The target, whose residues appear without a prefix, is a type II toxin-antitoxin system RelE/ParE family toxin from unclassified Elusimicrobiota: MWAIEYVHEAVKQLKSLPASDRRKVITKLEKTAETENPTLFPHVNFLAGKLKGFYRLRVSNIRVIFQMEHGSRTITVFTVLHRKNAYRKK

The starting antibody Fv, with heavy (H:) and light (L:) chains each numbered sequentially, is: VH: EVKLEESGGGLVQPGGSMKLSCVASGISIDFRRMSWVRQSPEKGLEWVAEIRSEVYNYATHYAASVKGRFTISRDDSKSSVYLQMNNLRPEDTGIYYCTTRTGSGSHTQYWGQGTSLTVSS VL: DIVLTQSPASLAVSLGQRATISCRASESLLYKGTNLLNWFQQRPGQPPKLLIYAASNLESGVPARFSGSGSGTDFSLNIHPMEEDDTAMYFCQQNLKLPLTFGGGTKLEIK

None of these binders has been made or tested; all structures and binding effects are predictions.

Problem: Is H:R33Y/H:T102S/L:T34Q predicted to make this binder stickier to the target?

Solution: No, much less sticky. In CDR-H1, H:Tyr33 only grazes Glu30, while L:Gln34 in CDR-L1 repeats threonine's contacts with Met1. In CDR-H3, H:Ser102 adds a hydrogen bond to the Ile4 backbone, but H:Gly103 and H:Ser104 lose theirs to Ile4 and Trp2. That trade may be costly, though no single mutation can be blamed.

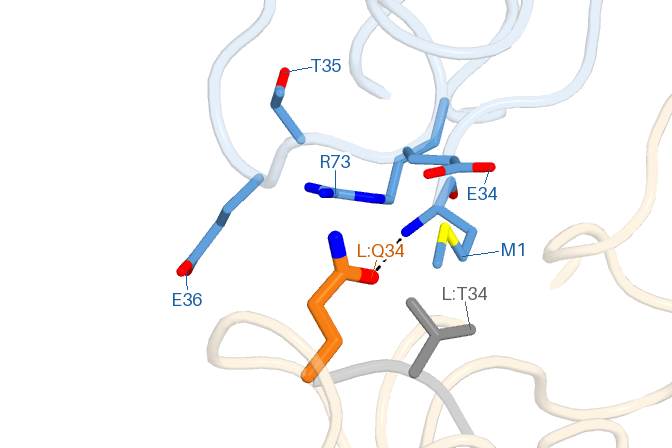
L:T34Q is shown near Met1, Glu34 and Glu36, with the old side chain gray, the new one orange and target residues blue. In every panel, a dashed line is a polar contact in that particular model; the discussion ignores those that don't recur across predictions.

Problem: Determine whether predicted binding rises after H:V55I/H:S104A.

Solution: No, it falls sharply. H:Ile55 in CDR-H2 adds Arg22 to valine's packing against the helix bearing Arg23 and Ile26, but loses the backbone hydrogen bond to Arg23. H:Ala104 has no hydroxyl, and serine's bond to the Trp2 backbone and packing on Ile4 both disappear. The added packing apparently cannot compensate.

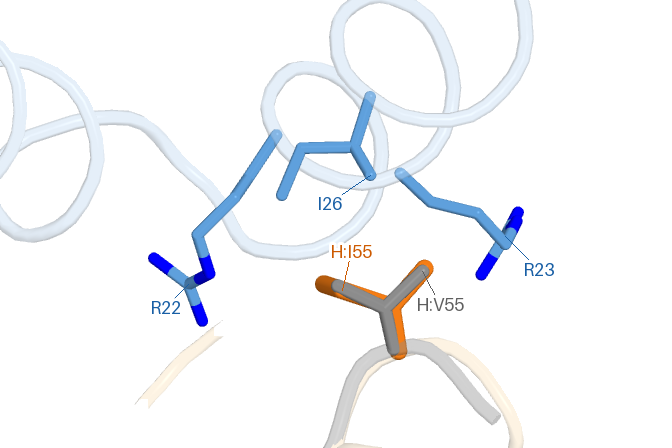
H:V55I is shown with Arg22, Arg23 and Ile26.

Problem: Should H:F31R/H:E54W/H:Q109H/L:N57E be considered a gain-of-binding variant in the model?

Solution: No, it loses heavily, and the mutant cannot be placed reliably on the target. Originally, H:Phe31 lies against Val11, Leu14, Arg22 and Ile26, a largely greasy patch that probably suits arginine poorly. The other mutations replace H:Glu54's salt bridge partner for Arg22, H:Gln109's hydrogen-bonding amide at Glu5 and L:Asn57 beside Arg73.

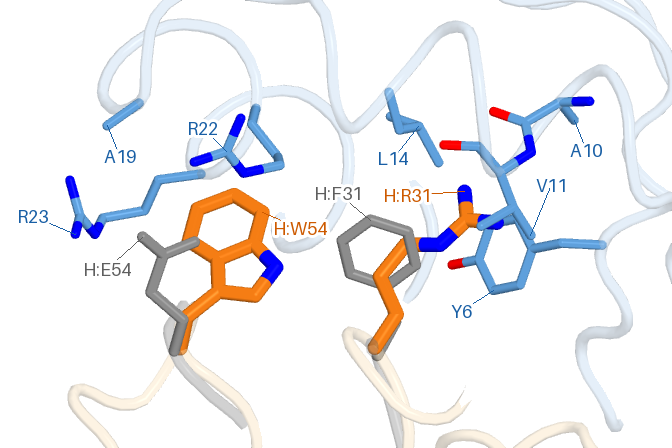
H:F31R/H:E54W is overlaid on the earlier design's pose, near Val11, Leu14 and Arg22.

Problem: Can H:D30Y/H:V55G/H:T102K/H:G103Y be expected to out-bind the best design so far?

Solution: No, it falls far short, and its binding mode is uncertain. The mutations remove the charge that pairs H:Asp30 with Lys15 and the side chain that H:Val55 rests on Ile26. They also put bulky residues where CDR-H3 runs along the strand at Ala3 and Ile4, which may crowd it.

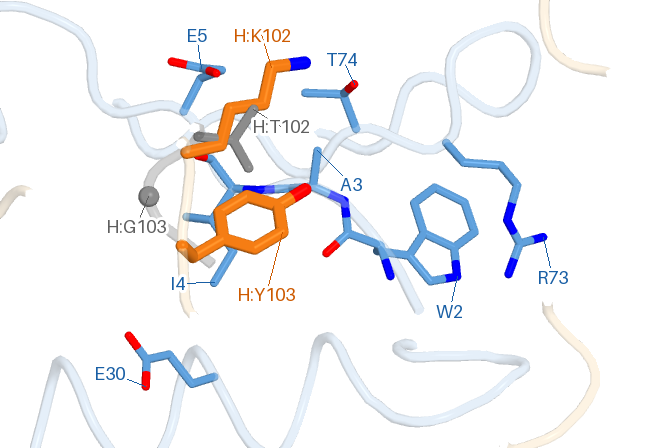
H:T102K/H:G103Y is overlaid on the earlier design's pose, near Ala3, Ile4 and Glu5.

Problem: Is the binder predicted to bind better with H:R33Y/H:G105Y/H:H107R/L:T34Q?

Solution: Yes, better, and this becomes the best design so far. H:Tyr33 packs against Glu30 and hydrogen-bonds to it, whereas arginine had no stable contact. H:Tyr105 covers Met1 and Glu34, which glycine could not. H:Arg107 bonds to the Ser72 backbone, where histidine only brushed Ala3. L:Gln34 keeps its hold on Met1 and reaches the Glu34 backbone and Glu36.

H:Thr102 now bonds to Ile4, while H:Gly103 and H:Ser104 lose their bonds. The first mutant shares those losses, as well as H:R33Y/L:T34Q, so the combination appears to be what matters.

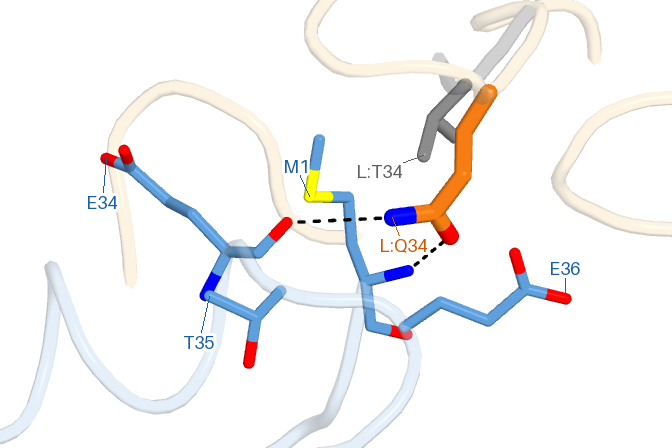
L:T34Q is shown near Met1, Glu34 and Glu36, with the old binder overlaid on the new pose.

Problem: Is H:D30I/H:F31W/H:R52G/H:N57L predicted to make this binder stickier?

Solution: No, far less sticky, and no dependable pose emerges. Isoleucine cannot replace H:Asp30's salt bridge to Lys15, and tryptophan may be too large for H:Phe31's site. H:Arg52 and H:Asn57 had little or no target contact, so any effect of replacing them may come through the shape of CDR-H2.

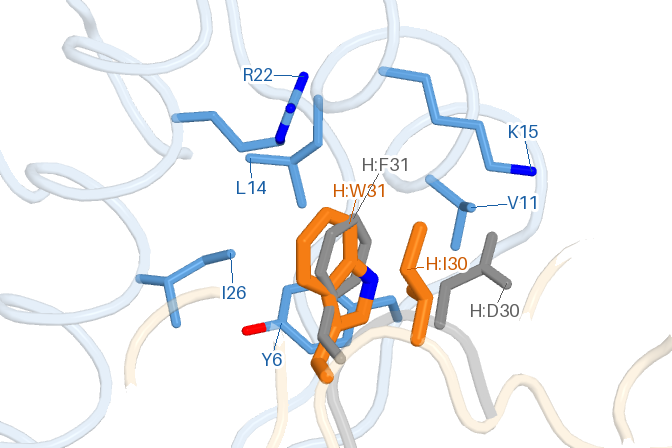
H:D30I/H:F31W is shown near Val11, Leu14, Lys15 and Ile26.

Problem: Determine whether modelled binding rises after H:F31Y/H:V55I/L:L36N.

Solution: No, it drops steeply. H:Ile55 keeps valine's contacts, but H:Tyr31 no longer touches Val11, and polar L:Asn36 gives up leucine's packing on Met1. H:Tyr33 and H:Tyr105 also let go of Glu30 and Glu34. Added polarity seems unwelcome at these two hydrophobic sites.

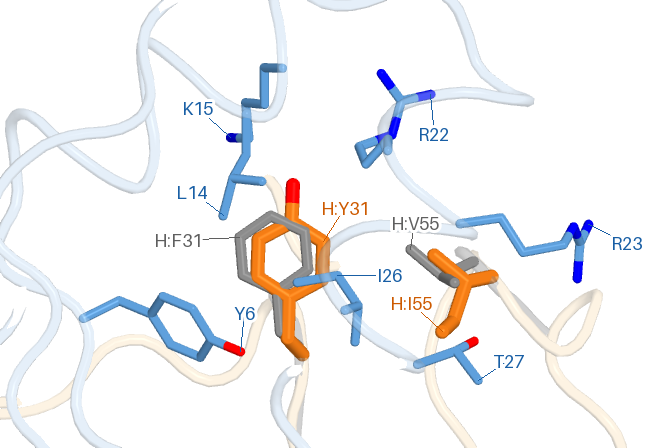
H:F31Y/H:V55I is shown with Tyr6, Leu14, Arg22 and Ile26.

Problem: Should H:R107H/L:Q34N/L:E59K be considered a predicted gain-of-binding variant?

Solution: No, it loses a great deal of binding. H:His107 lacks arginine's bond to Ser72. L:Asn34, one carbon shorter than glutamine, holds Met1 but misses Glu34 and Glu36, and H:Tyr33 leaves Glu30. Position L:59 has no lasting contact with either charge. Lost reach plausibly outweighs new bonds elsewhere to Glu5 and Arg73.

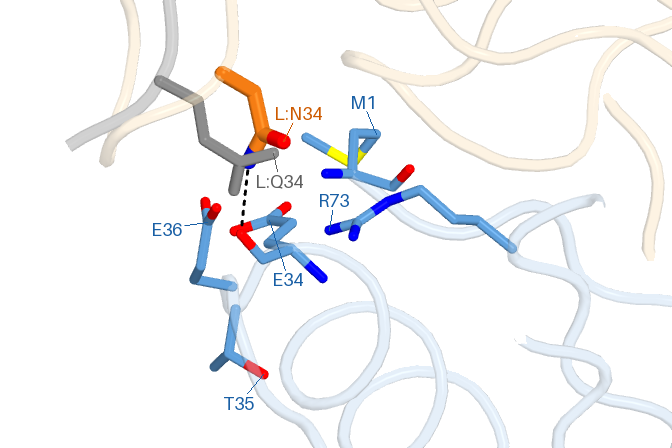
L:Q34N is shown near Met1, Glu34 and Glu36.

Problem: Can H:Y105G/H:Q109P/L:Q34V out-bind the best design so far in the model?

Solution: No, it trails by a wide margin. Glycine at H:105 removes the ring covering Met1 and Glu34, and H:Pro109 cannot donate glutamine's hydrogen bond to Glu5. Short, nonpolar L:Val34 loses both bonds to the target backbone. All three mutations give up contacts, so they may share the cost.

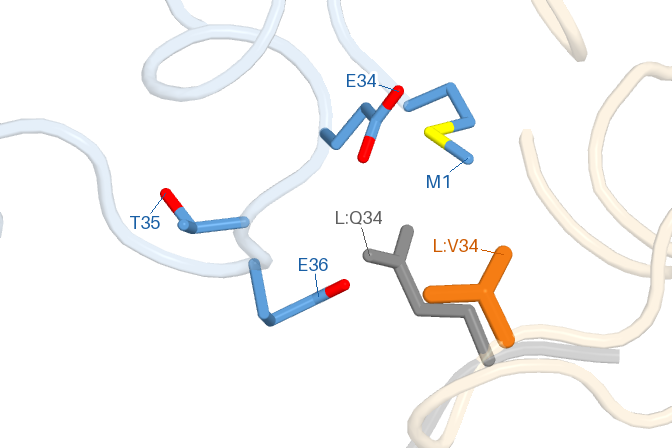
L:Q34V is shown near Met1, Glu34 and Glu36.

Problem: Is the binder expected to bind better with H:T102S/L:L96Y?

Solution: Yes, better, and both mutations are carried forward. H:Ser102 packs on Ile4 and bonds to its backbone just as threonine did. Position L:96 in CDR-L3 makes no steady contact before or after. The contacts do not explain the gain, and H:T102S also appears in the unsuccessful first mutant.

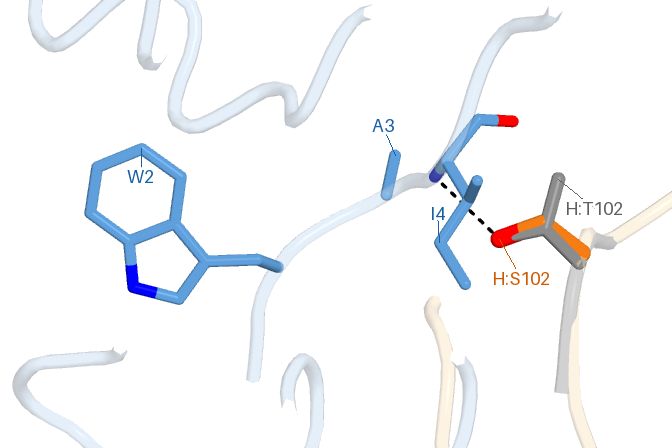
H:T102S is shown with Trp2, Ala3 and Ile4.

Problem: Is H:R107H/L:Q34T/L:N57R predicted to make this binder stickier?

Solution: No, much less sticky. H:His107 loses the bonds that arginine now makes to the backbones of Ser72 and Arg73. L:Thr34 retains only packing on Met1. In CDR-L2, L:Arg57 presses closer to Arg73 than asparagine did, but the two positive charges probably repel.

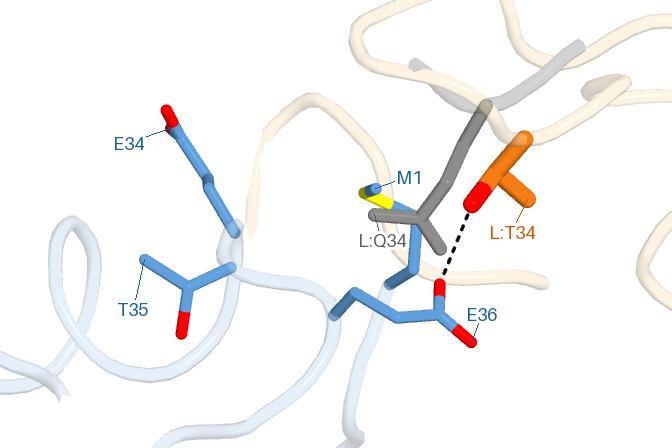
L:Q34T is shown near Met1, Glu34 and Glu36.

Problem: Determine whether computed binding rises after H:V55T/H:N57G/H:S102Y/L:Q34F.

Solution: No, it falls a long way. H:Thr55 loses Arg22 and the bond to Arg23, and H:Gly57 gives up a faint touch on Arg23. H:Tyr102 spreads over Trp2, Ala3 and Ile4, shifting its bond from Ile4 to Trp2. L:Phe34 packs broadly but forms no hydrogen bonds. H:Tyr33, H:Tyr105 and H:Arg107 each lose a contact too, suggesting that the added bulk displaces the interface.

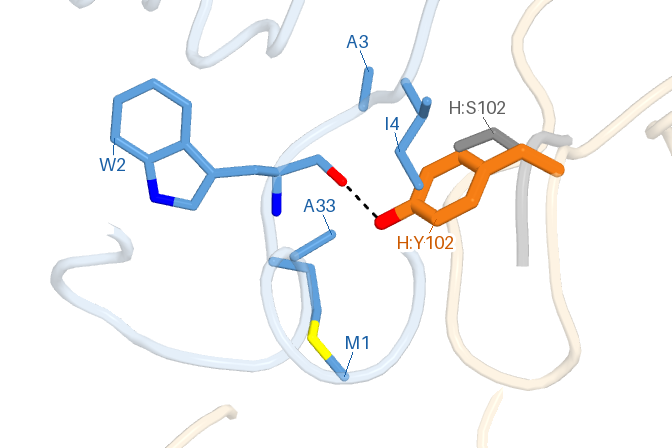
H:S102Y is shown with Trp2, Ala3 and Ile4.

Problem: Should H:S28D/H:S104L/H:R107H/L:G33F be considered a gain-of-binding variant in the model?

Solution: No, it loses binding, though less severely than the preceding mutant. H:Asp28 improves on serine's light contact by bonding to His8 and packing on Val11. H:Leu104 still only skims Glu30, and L:Phe33 finds no partner. The likelier costs are H:Arg107's lost backbone bonds and L:Gln34's lost bond to Glu34.

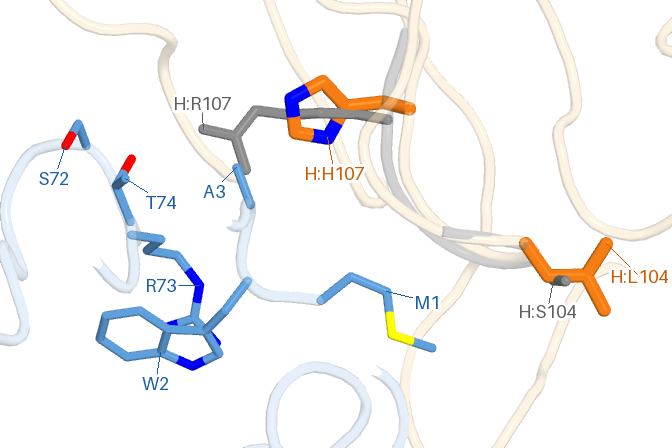
H:S104L/H:R107H is shown near Met1, Ala3, Ser72 and Arg73.

Problem: Can H:D30M/H:Q109W/L:Y31M/L:Y53E be expected to out-bind the best design so far?

Solution: No, it falls far short. In the framework, L:Glu53 trades tyrosine's packing on Arg73 for a salt bridge and bonds to the Met1 backbone. However, H:Met30 loses the Lys15 salt bridge, H:Trp109 loses Ala3 and Glu5, and L:Met31 scarcely reaches Met1. These losses could mask any benefit from the new charge pair.

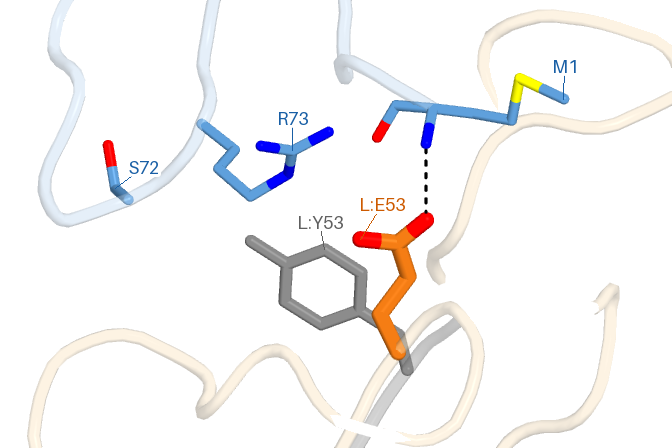
L:Y53E is shown with Met1, Ser72 and Arg73.

Problem: Is the binder predicted to bind better with H:S28F/H:T108P/L:L100W?

Solution: Yes, better, and all three are kept. H:Phe28 lays its ring against His8 and Val11 on a target helix, where serine hardly reached Val11. Positions H:108 and L:100 have no steady contact before or after, and H:Arg107 loses its Arg73 bond. The new packing is the most visible explanation, but effects on loop shape cannot be excluded.

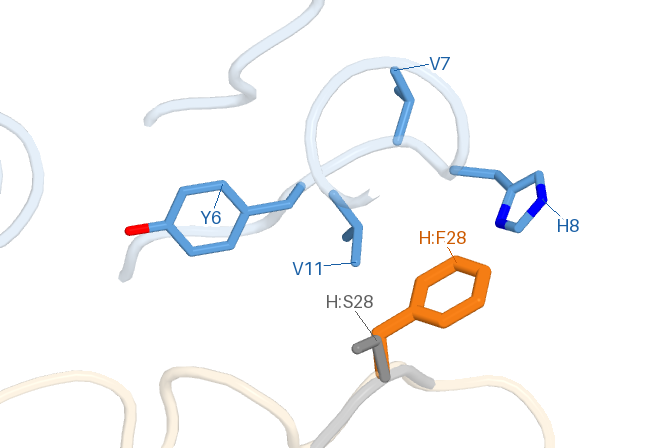
H:S28F is shown with His8 and Val11.

This mutant is the best design overall, with a confidently modelled interface and far better predicted binding than the start: VH: EVKLEESGGGLVQPGGSMKLSCVASGIFIDFRYMSWVRQSPEKGLEWVAEIRSEVYNYATHYAASVKGRFTISRDDSKSSVYLQMNNLRPEDTGIYYCTTRSGSYSRPQYWGQGTSLTVSS VL: DIVLTQSPASLAVSLGQRATISCRASESLLYKGQNLLNWFQQRPGQPPKLLIYAASNLESGVPARFSGSGSGTDFSLNIHPMEEDDTAMYFCQQNYKLPWTFGGGTKLEIK

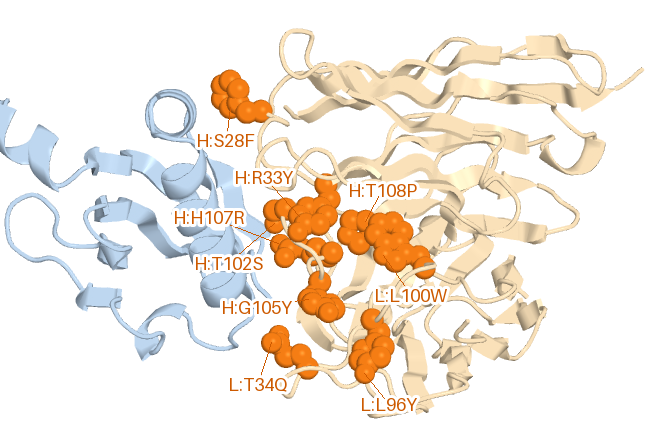
The final complex has the target in pale blue, the binder in pale orange and the side chains that differ from the start as orange spheres.

The predictions favor hydrophobic cover of the target's helical face, with phenylalanine at H:28 and H:31 and valine at H:55. Charge pairs border this patch: H:Asp30 with Lys15, H:Arg32 with Glu5 and H:Glu54 with Arg22. H:Tyr33 and H:Tyr56 offer both rings and hydroxyls to Glu30.

Around the target's N-terminus, they favor a small hydroxyl residue at H:102 for the Ile4 backbone, and H:Tyr105, L:Tyr31 and L:Leu36 packed on Met1. Long hydrogen-bond donors suit the exposed backbone: L:Gln34 at Met1 and Glu34, and H:Arg107 at Ser72.

Because every mutant combines mutations, the cautions are inferences. The predictions argue against removing H:Asp30's charge, replacing H:Phe31 or H:Val55, crowding H:102, shortening H:Arg107 or L:Gln34, and placing a positive charge at L:57 beside Arg73.